Mutating a nanobody against a Klebsiella DUF2913 family protein

The target is a DUF2913 family protein from Klebsiella: MLDTFESQTTDQLGYFAWCALVALGLARQEGKATNQVSEHVFISNWLNKAWKDKRFPKSTAPELTGLIKRARAEGIAANLEKVLYALFKKCTRSIIEQSELFRLNFAIDGFKRYGWNTILTTARDWKVLTKCDPSMVEGNALIIDNKSLYSSFNDSGYLLKPLELKVFGDKAFFINLLKRFYLPVVATGDDSVFLLTPERTEYIRNTIIRSKLSDFHSAKIHSNTTLSLSSGIR

The starting binder is a nanobody, numbered sequentially along its chain: EVQLLESGGGEVQPGGSLRLSCAASGFTVSDYNMHWYRQAPGKQREWVSTIIGPSFKIYAESVKGRFTISRDNAKNTLYLQMSSLRAEDTAVYYCARTYISLDDIDVWGQGTLVTVKP

Predicted complex (target, then binder):
Amino acid sequence: MLDTFESQTTDQLGYFAWCALVALGLARQEGKATNQVSEHVFISNWLNKAWKDKRFPKSTAPELTGLIKRARAEGIAANLEKVLYALFKKCTRSIIEQSELFRLNFAIDGFKRYGWNTILTTARDWKVLTKCDPSMVEGNALIIDNKSLYSSFNDSGYLLKPLELKVFGDKAFFINLLKRFYLPVVATGDDSVFLLTPERTEYIRNTIIRSKLSDFHSAKIHSNTTLSLSSGIR
Amino acid sequence: EVQLLESGGGEVQPGGSLRLSCAASGFTVSDYNMHWYRQAPGKQREWVSTIIGPSFKIYAESVKGRFTISRDNAKNTLYLQMSSLRAEDTAVYYCARTYISLDDIDVWGQGTLVTVKP
């Protein structure tokens, strides 16, 4: 019971920190946060609004209010981005115990932070996009077929079969970001398509977690809130 | 009250340039997939270009390298910059909106005529 509660709080703090970092990434993309001062103002305002709106669970209140107080007391010296990233990294020590679907959702938010378009599509649109020559497109996109997404994971969010991921743009960045969330991909015969494979997730989790004695909490809360498509800003 | 209003059409010589605008009201363009279509006289309406999310852009092969789709979120406006225009680009140009899909268009503009005359 205590371990489950602590794992839930860690996951909630990790998600809070990640949402803040994603919001900052989107603000940079929109030109609203272009230097240390404007970034600080943006994050400070975002934290205050998140607090006022009770956006995150009560378990995050000590960290959220503490960051608000630091932002006021220290100004840009607080370096809120670094603090939020450190909080995210601390909380993601348990991420390897999370399901592949939970980790995929975190990675997708990461792609959004770095200006990628993340697209959940129909089988019909998938076929249309498969016919796109790389010369016909501009920009970075990660595309997932909606039906394949929901049929490839069990109710606990573990991957049951390979999932096709369609990628336009910077493929090395795509591969490296997924590696950070322990999500291995392999190339296919189609240059735009990679396979996320259900390999070694339990092995990696068990090996790393046993050596570090990390707590683990399975999460299935994530797909509908983070795989929103079209604008990529949801 | 959702509307799309195109402007910027006109006559131009081959090799010339035009910029089409599509002013949106009743919704925020950045929340939707935005498209340009065109219809030449006696032809079916054909897809020209799509912008998805902040920066992912797709072009029909016939216009790639000559046309650029873009948007200005502050003005809530979609653009099509056309260059190296050819006689076969003569058409009424329409902007269009889809929410999540690429082809379930729920709003069309009224169109703006582009004529490329020799």

Every structure and binding outcome here comes from computational prediction, and nothing has been measured.

The first mutant combines Gly53Gln and Phe56Tyr in the binder's CDR2 loop, and computed binding goes down sharply. In the starting design, Gly53 grazes target Asn117, while Phe56 rests against the target's Asn117, Ile119, Val137, Gly139, Ala141 and Phe168. The mutant cannot be placed reliably, so its contacts are unknown. A hydroxyl may suit this largely nonpolar patch poorly, or glutamine may distort the loop, but the two effects cannot be separated. Neither mutation is kept.

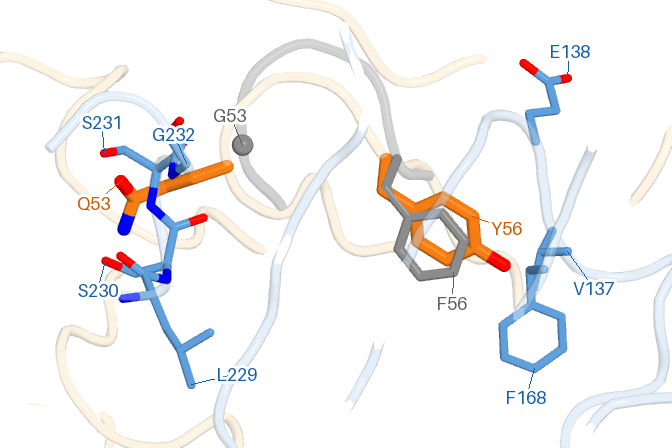
Gly53Gln and Phe56Tyr are laid onto the earlier pose near target Val137, Glu138 and Phe168, with old side chains gray, new ones orange and target residues blue. Only one of the repeated predictions is pictured each time, with dashes for its possible hydrogen bonds; some don't hold up in repeat predictions, and the text doesn't count them.

Ser55Asn, also in CDR2, makes the modelled interaction weaker. Ser55 lightly touches target Gly115, Asn117, Glu138 and Gly139. The larger amide may fit badly there, though the mutant has no dependable pose to confirm this. Serine stays.

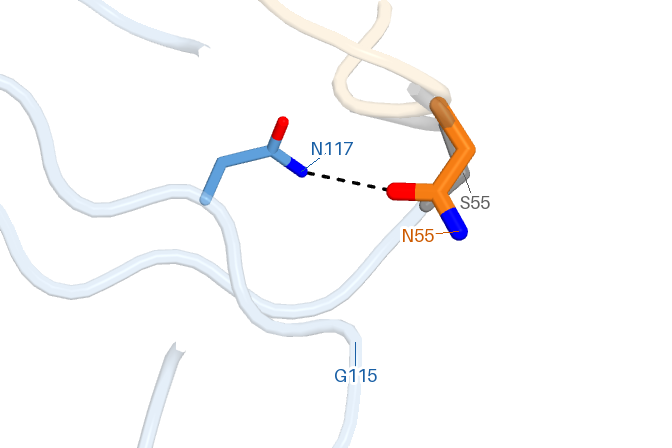
Ser55Asn is shown with target Gly115 and Asn117.

The next mutant pairs Asn33Tyr in CDR1 with Ser55Arg, and computed binding goes down. Asn33 has no consistent target contact, and the placement of the new residues is uncertain. A preference for a small residue at position 55 would fit both this result and the previous one, but the tyrosine could also contribute. The starting design remains the best design so far.

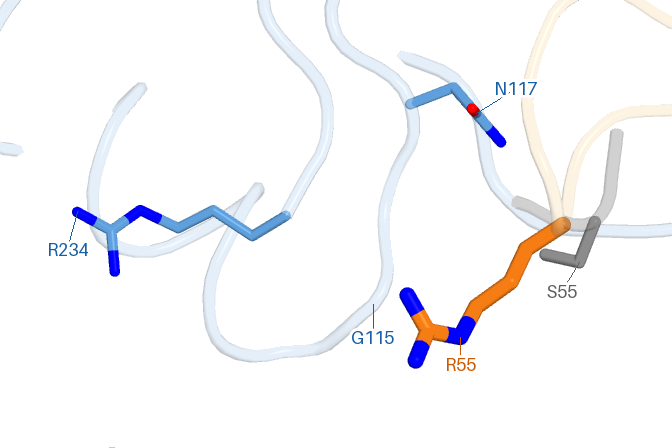
Ser55Arg appears alongside target Gly115, Asn117 and Arg234.

With Leu102Pro in CDR3, the modelled interaction gets much weaker. Leu102 lies against Asp125 and Leu129 on a target helix, and its backbone hydrogen-bonds to Asp125. Proline has no backbone NH to donate, reaches less far and restricts the loop's shape. Any of these could explain why the mutant finds no convincing pose, and it is dropped.

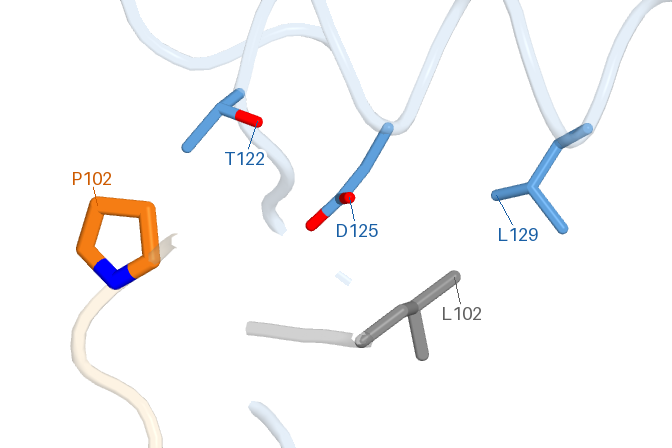
Leu102Pro is overlaid on the earlier pose beside target Thr122, Asp125 and Leu129.

Asn33Leu sends computed binding far down and is discarded. The asparagine has no steady contact to lose and the mutant's position is unresolved, so contacts do not explain the result.

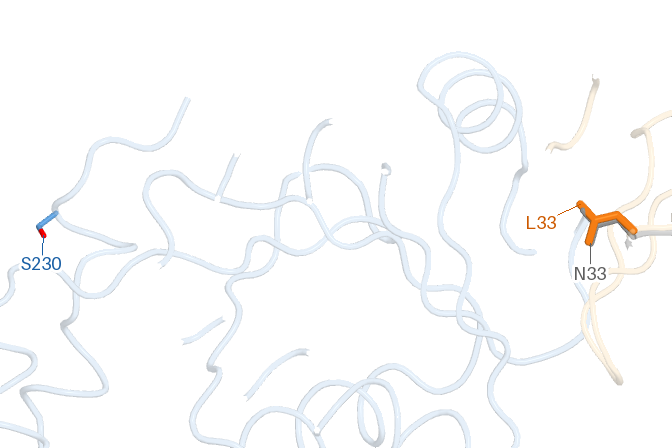
Asn33Leu is shown with target Ser230.

After Ile100Ser in CDR3, the modelled interaction gets stronger. Isoleucine only brushes target Leu120, and serine only brushes target Asp125. Elsewhere, binder Glu61 settles against target Met136, although it also approaches the like-charged target Asp133. The benefit may therefore come from a shift in how the nanobody sits, more than from any contact of the serine itself. This mutant becomes the best design so far.

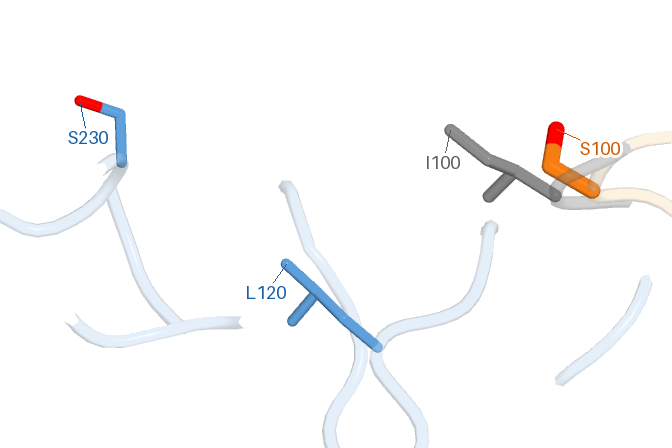
Ile100Ser is drawn with target Leu120 and Ser230.

On that background, Pro54Gly and Phe56Leu together bring computed binding down. Pro54 skims target Gln29 and Asn117, whereas glycine forms a backbone hydrogen bond to Asn117. At position 56, leucine keeps target Val137 and Ala141 and adds Gly139, but loses the ring's packing with Asn117, Ile119 and Phe168. It appears to fill the patch less well, though this pair cannot assign the loss to either mutation. Both are set aside.

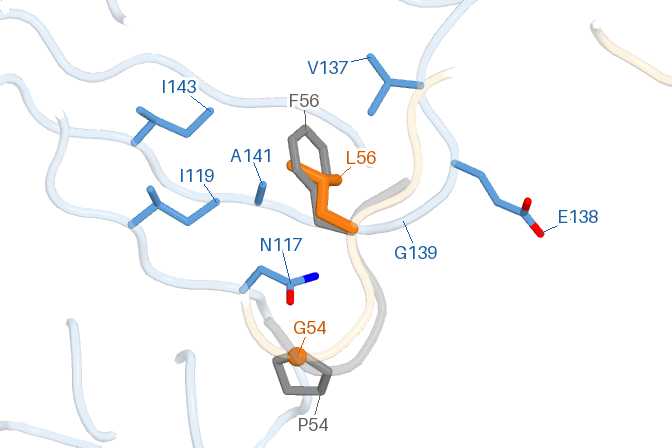
Pro54Gly and Phe56Leu appear with target residues including Asn117, Ile119, Val137 and Ala141.

Pro54Gly alone makes the modelled interaction weaker than in the best design so far. The backbone hydrogen bond to target Asn117 forms again, but binder Glu61 no longer rests on target Met136. Glycine makes a loop more flexible, and the cost of ordering it may outweigh the new bond. Proline is retained.

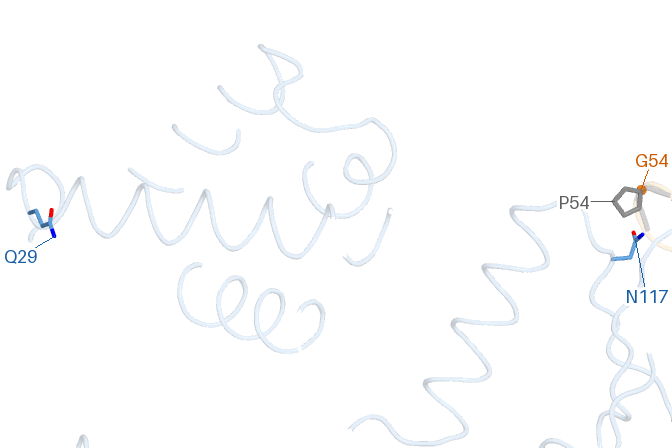
Pro54Gly is shown beside target Gln29 and Asn117.

With Asn33Tyr as the only new mutation, computed binding goes up. Where asparagine makes no lasting contact, tyrosine just reaches target Ile119 and Leu120, and binder Leu102 gains packing against target Val128. Given the earlier leucine result, the ring's reach or its hydroxyl may matter more than hydrophobicity alone. The previous Tyr33 mutant carried Arg55 and lacked Ser100, so either difference could account for its opposite outcome. The best design so far now holds Tyr33 and Ser100.

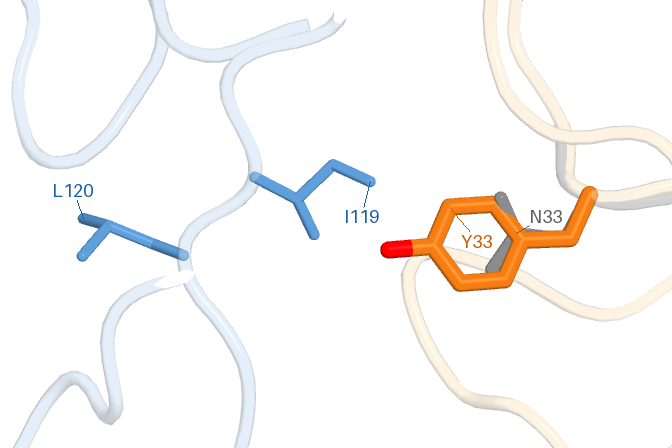
Asn33Tyr is drawn with target Ile119 and Leu120.

Asp31Asn in CDR1 leaves the modelled interaction about the same. Aspartate has no stable partner on the target, and the neutral amide makes only glancing contact with target Ile233. The charge at this peripheral site seems to matter little, and Asp31 stays.

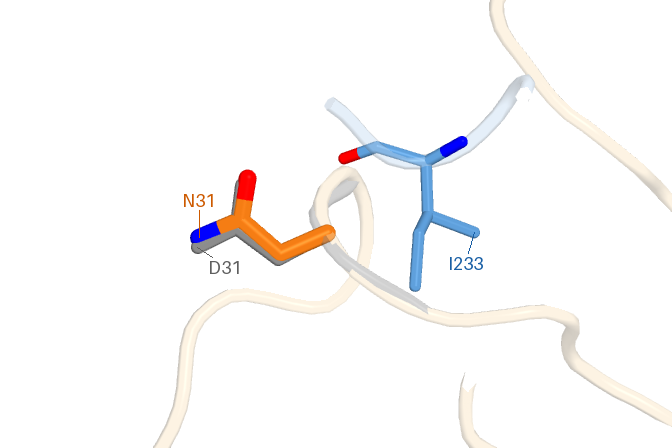
Asp31Asn is shown near target Ile233, with the old binder laid onto the new pose.

Leu102Pro is now tried alongside Tyr33 and Ser100, and computed binding goes down steeply. Here the leucine covers target Asp125, Val128 and Leu129 while holding its backbone hydrogen bond to Asp125. The proline mutant again has no trustworthy pose and is rejected. A large loss in two backgrounds suggests that this position anchors CDR3 to the helix.

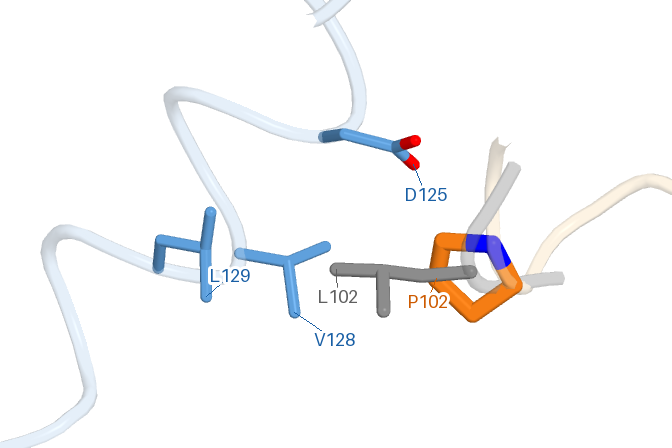
Leu102Pro is superimposed on the earlier pose with target Asp125, Val128 and Leu129.

For Ser100Tyr, computed binding is essentially unchanged. Serine's faint contact with target Asp125 gives way to tyrosine packing against Ile233 and Arg234 at the target's C-terminus, with no net benefit. Because a bulky residue does about as well as serine, small size alone is unlikely to explain the earlier gain over isoleucine. Adding a hydroxyl or removing isoleucine's branch near the backbone would fit both results. Ser100 is kept.

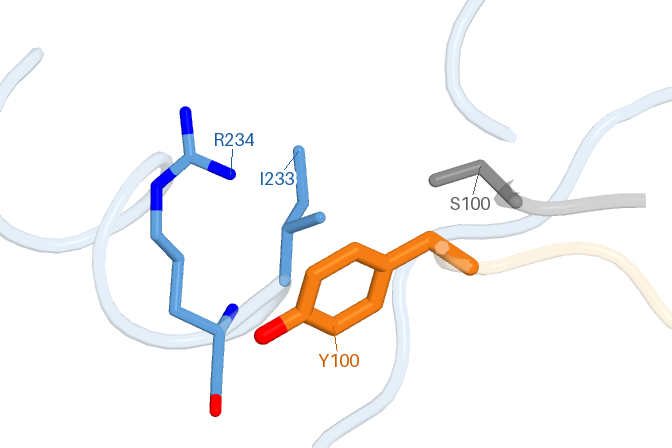
Ser100Tyr appears with target Ile233 and Arg234.

When Pro54Arg in CDR2 is combined with Asp103Gln in CDR3, the modelled interaction gets stronger. Arg54 replaces proline's light touch on target Asn117 with a backbone hydrogen bond. Asp103 forms a salt bridge with target Arg124 but sits near the negative target Asp125. Glutamine trades that bridge for a hydrogen bond, keeps the packing against Arg124 and removes the like-charge pairing. Binder Tyr99 also comes to rest on target Arg234.

Relief of repulsion is a plausible contributor, and arginine may supply the same bond as Gly54 without the added flexibility. Neither mutation is tested alone, so the credit belongs to the pair. Both enter the best design so far.

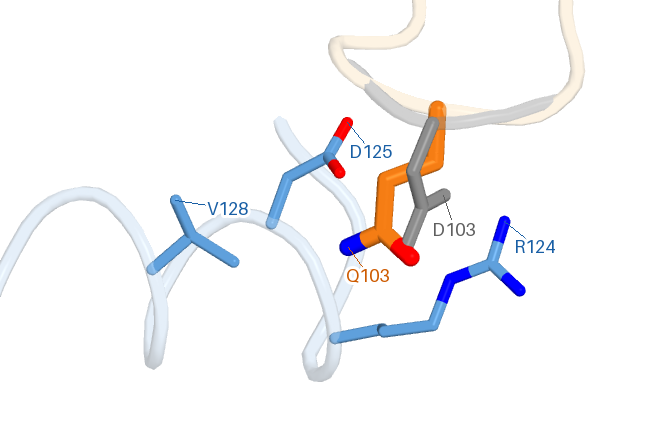
Asp103Gln is shown with target Arg124, Asp125 and Val128.

Phe56Ile with Ile58Phe moves the aromatic ring along CDR2, and computed binding goes down by a wide margin. Ile56 keeps target Asn117, Val137 and Ala141 and adds Gly139, but gives up Ile119, Ile143 and Phe168. Phe58 presses against target Leu129, Cys132, Val137 and Phe168, whereas Ile58 makes only marginal contacts. Binder Lys57 gains a salt bridge with target Glu138, while binder Tyr99 loses its packing on target Arg234. The new contacts may fail to replace the ring at 56, or the ring at 58 may carry its own cost. Neither mutation is adopted.

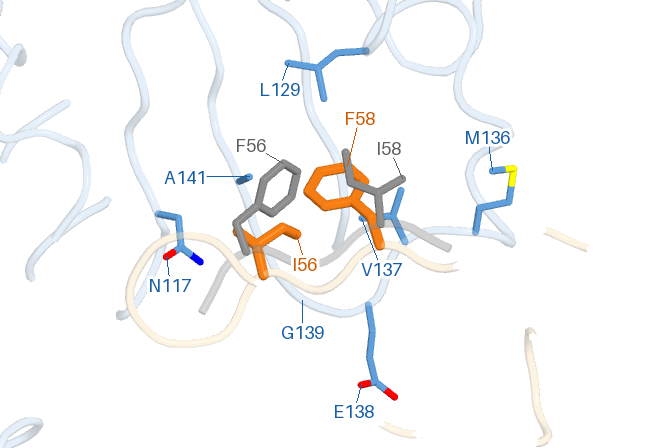
Phe56Ile and Ile58Phe are drawn with target residues including Asn117, Leu129, Val137 and Glu138.

The best design overall carries Asn33Tyr, Pro54Arg, Ile100Ser and Asp103Gln. Its modelled interaction is much stronger than that of the starting design, and its interface is predicted with moderate confidence.

Its sequence is: EVQLLESGGGEVQPGGSLRLSCAASGFTVSDYYMHWYRQAPGKQREWVSTIIGRSFKIYAESVKGRFTISRDNAKNTLYLQMSSLRAEDTAVYYCARTYSSLQDIDVWGQGTLVTVKP

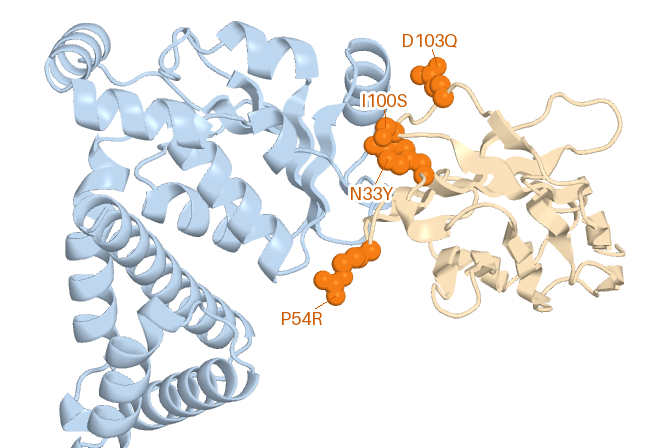
The whole final complex shows the target in pale blue and the binder in pale orange, with the side chains from Asn33Tyr, Pro54Arg, Ile100Ser and Asp103Gln as orange spheres.

The predictions favor a binder that covers the target's nonpolar strand surface with CDR2 and holds the nearby helix with CDR3. In CDR2, they favor phenylalanine at 56, spanning target Ile119, Val137, Ala141, Ile143 and Phe168, with binder Ile52 also against Ile119. Backbone hydrogen bonds link binder Arg54, Lys57 and Tyr59 to target Asn117, Glu138 and Met136, respectively, and the framework's Trp47 and Lys64 lie against that methionine. Every mutant replacing Phe56 has lower computed binding, although each also carries a second mutation.

In CDR3, the favored arrangement is leucine at 102 against target Asp125, Val128 and Leu129, flanked by polar residues. Binder Ser101 hydrogen-bonds to target Asp125, neutral Gln103 and acidic Asp104 share target Arg124, and Tyr99 engages target Arg234. Serine and tyrosine serve about equally at 100, and tyrosine is favored at 33 when Ser100 is present. The predictions argue against proline at 102, glycine at 54, leucine at 33 and, more tentatively, side chains larger than serine at 55.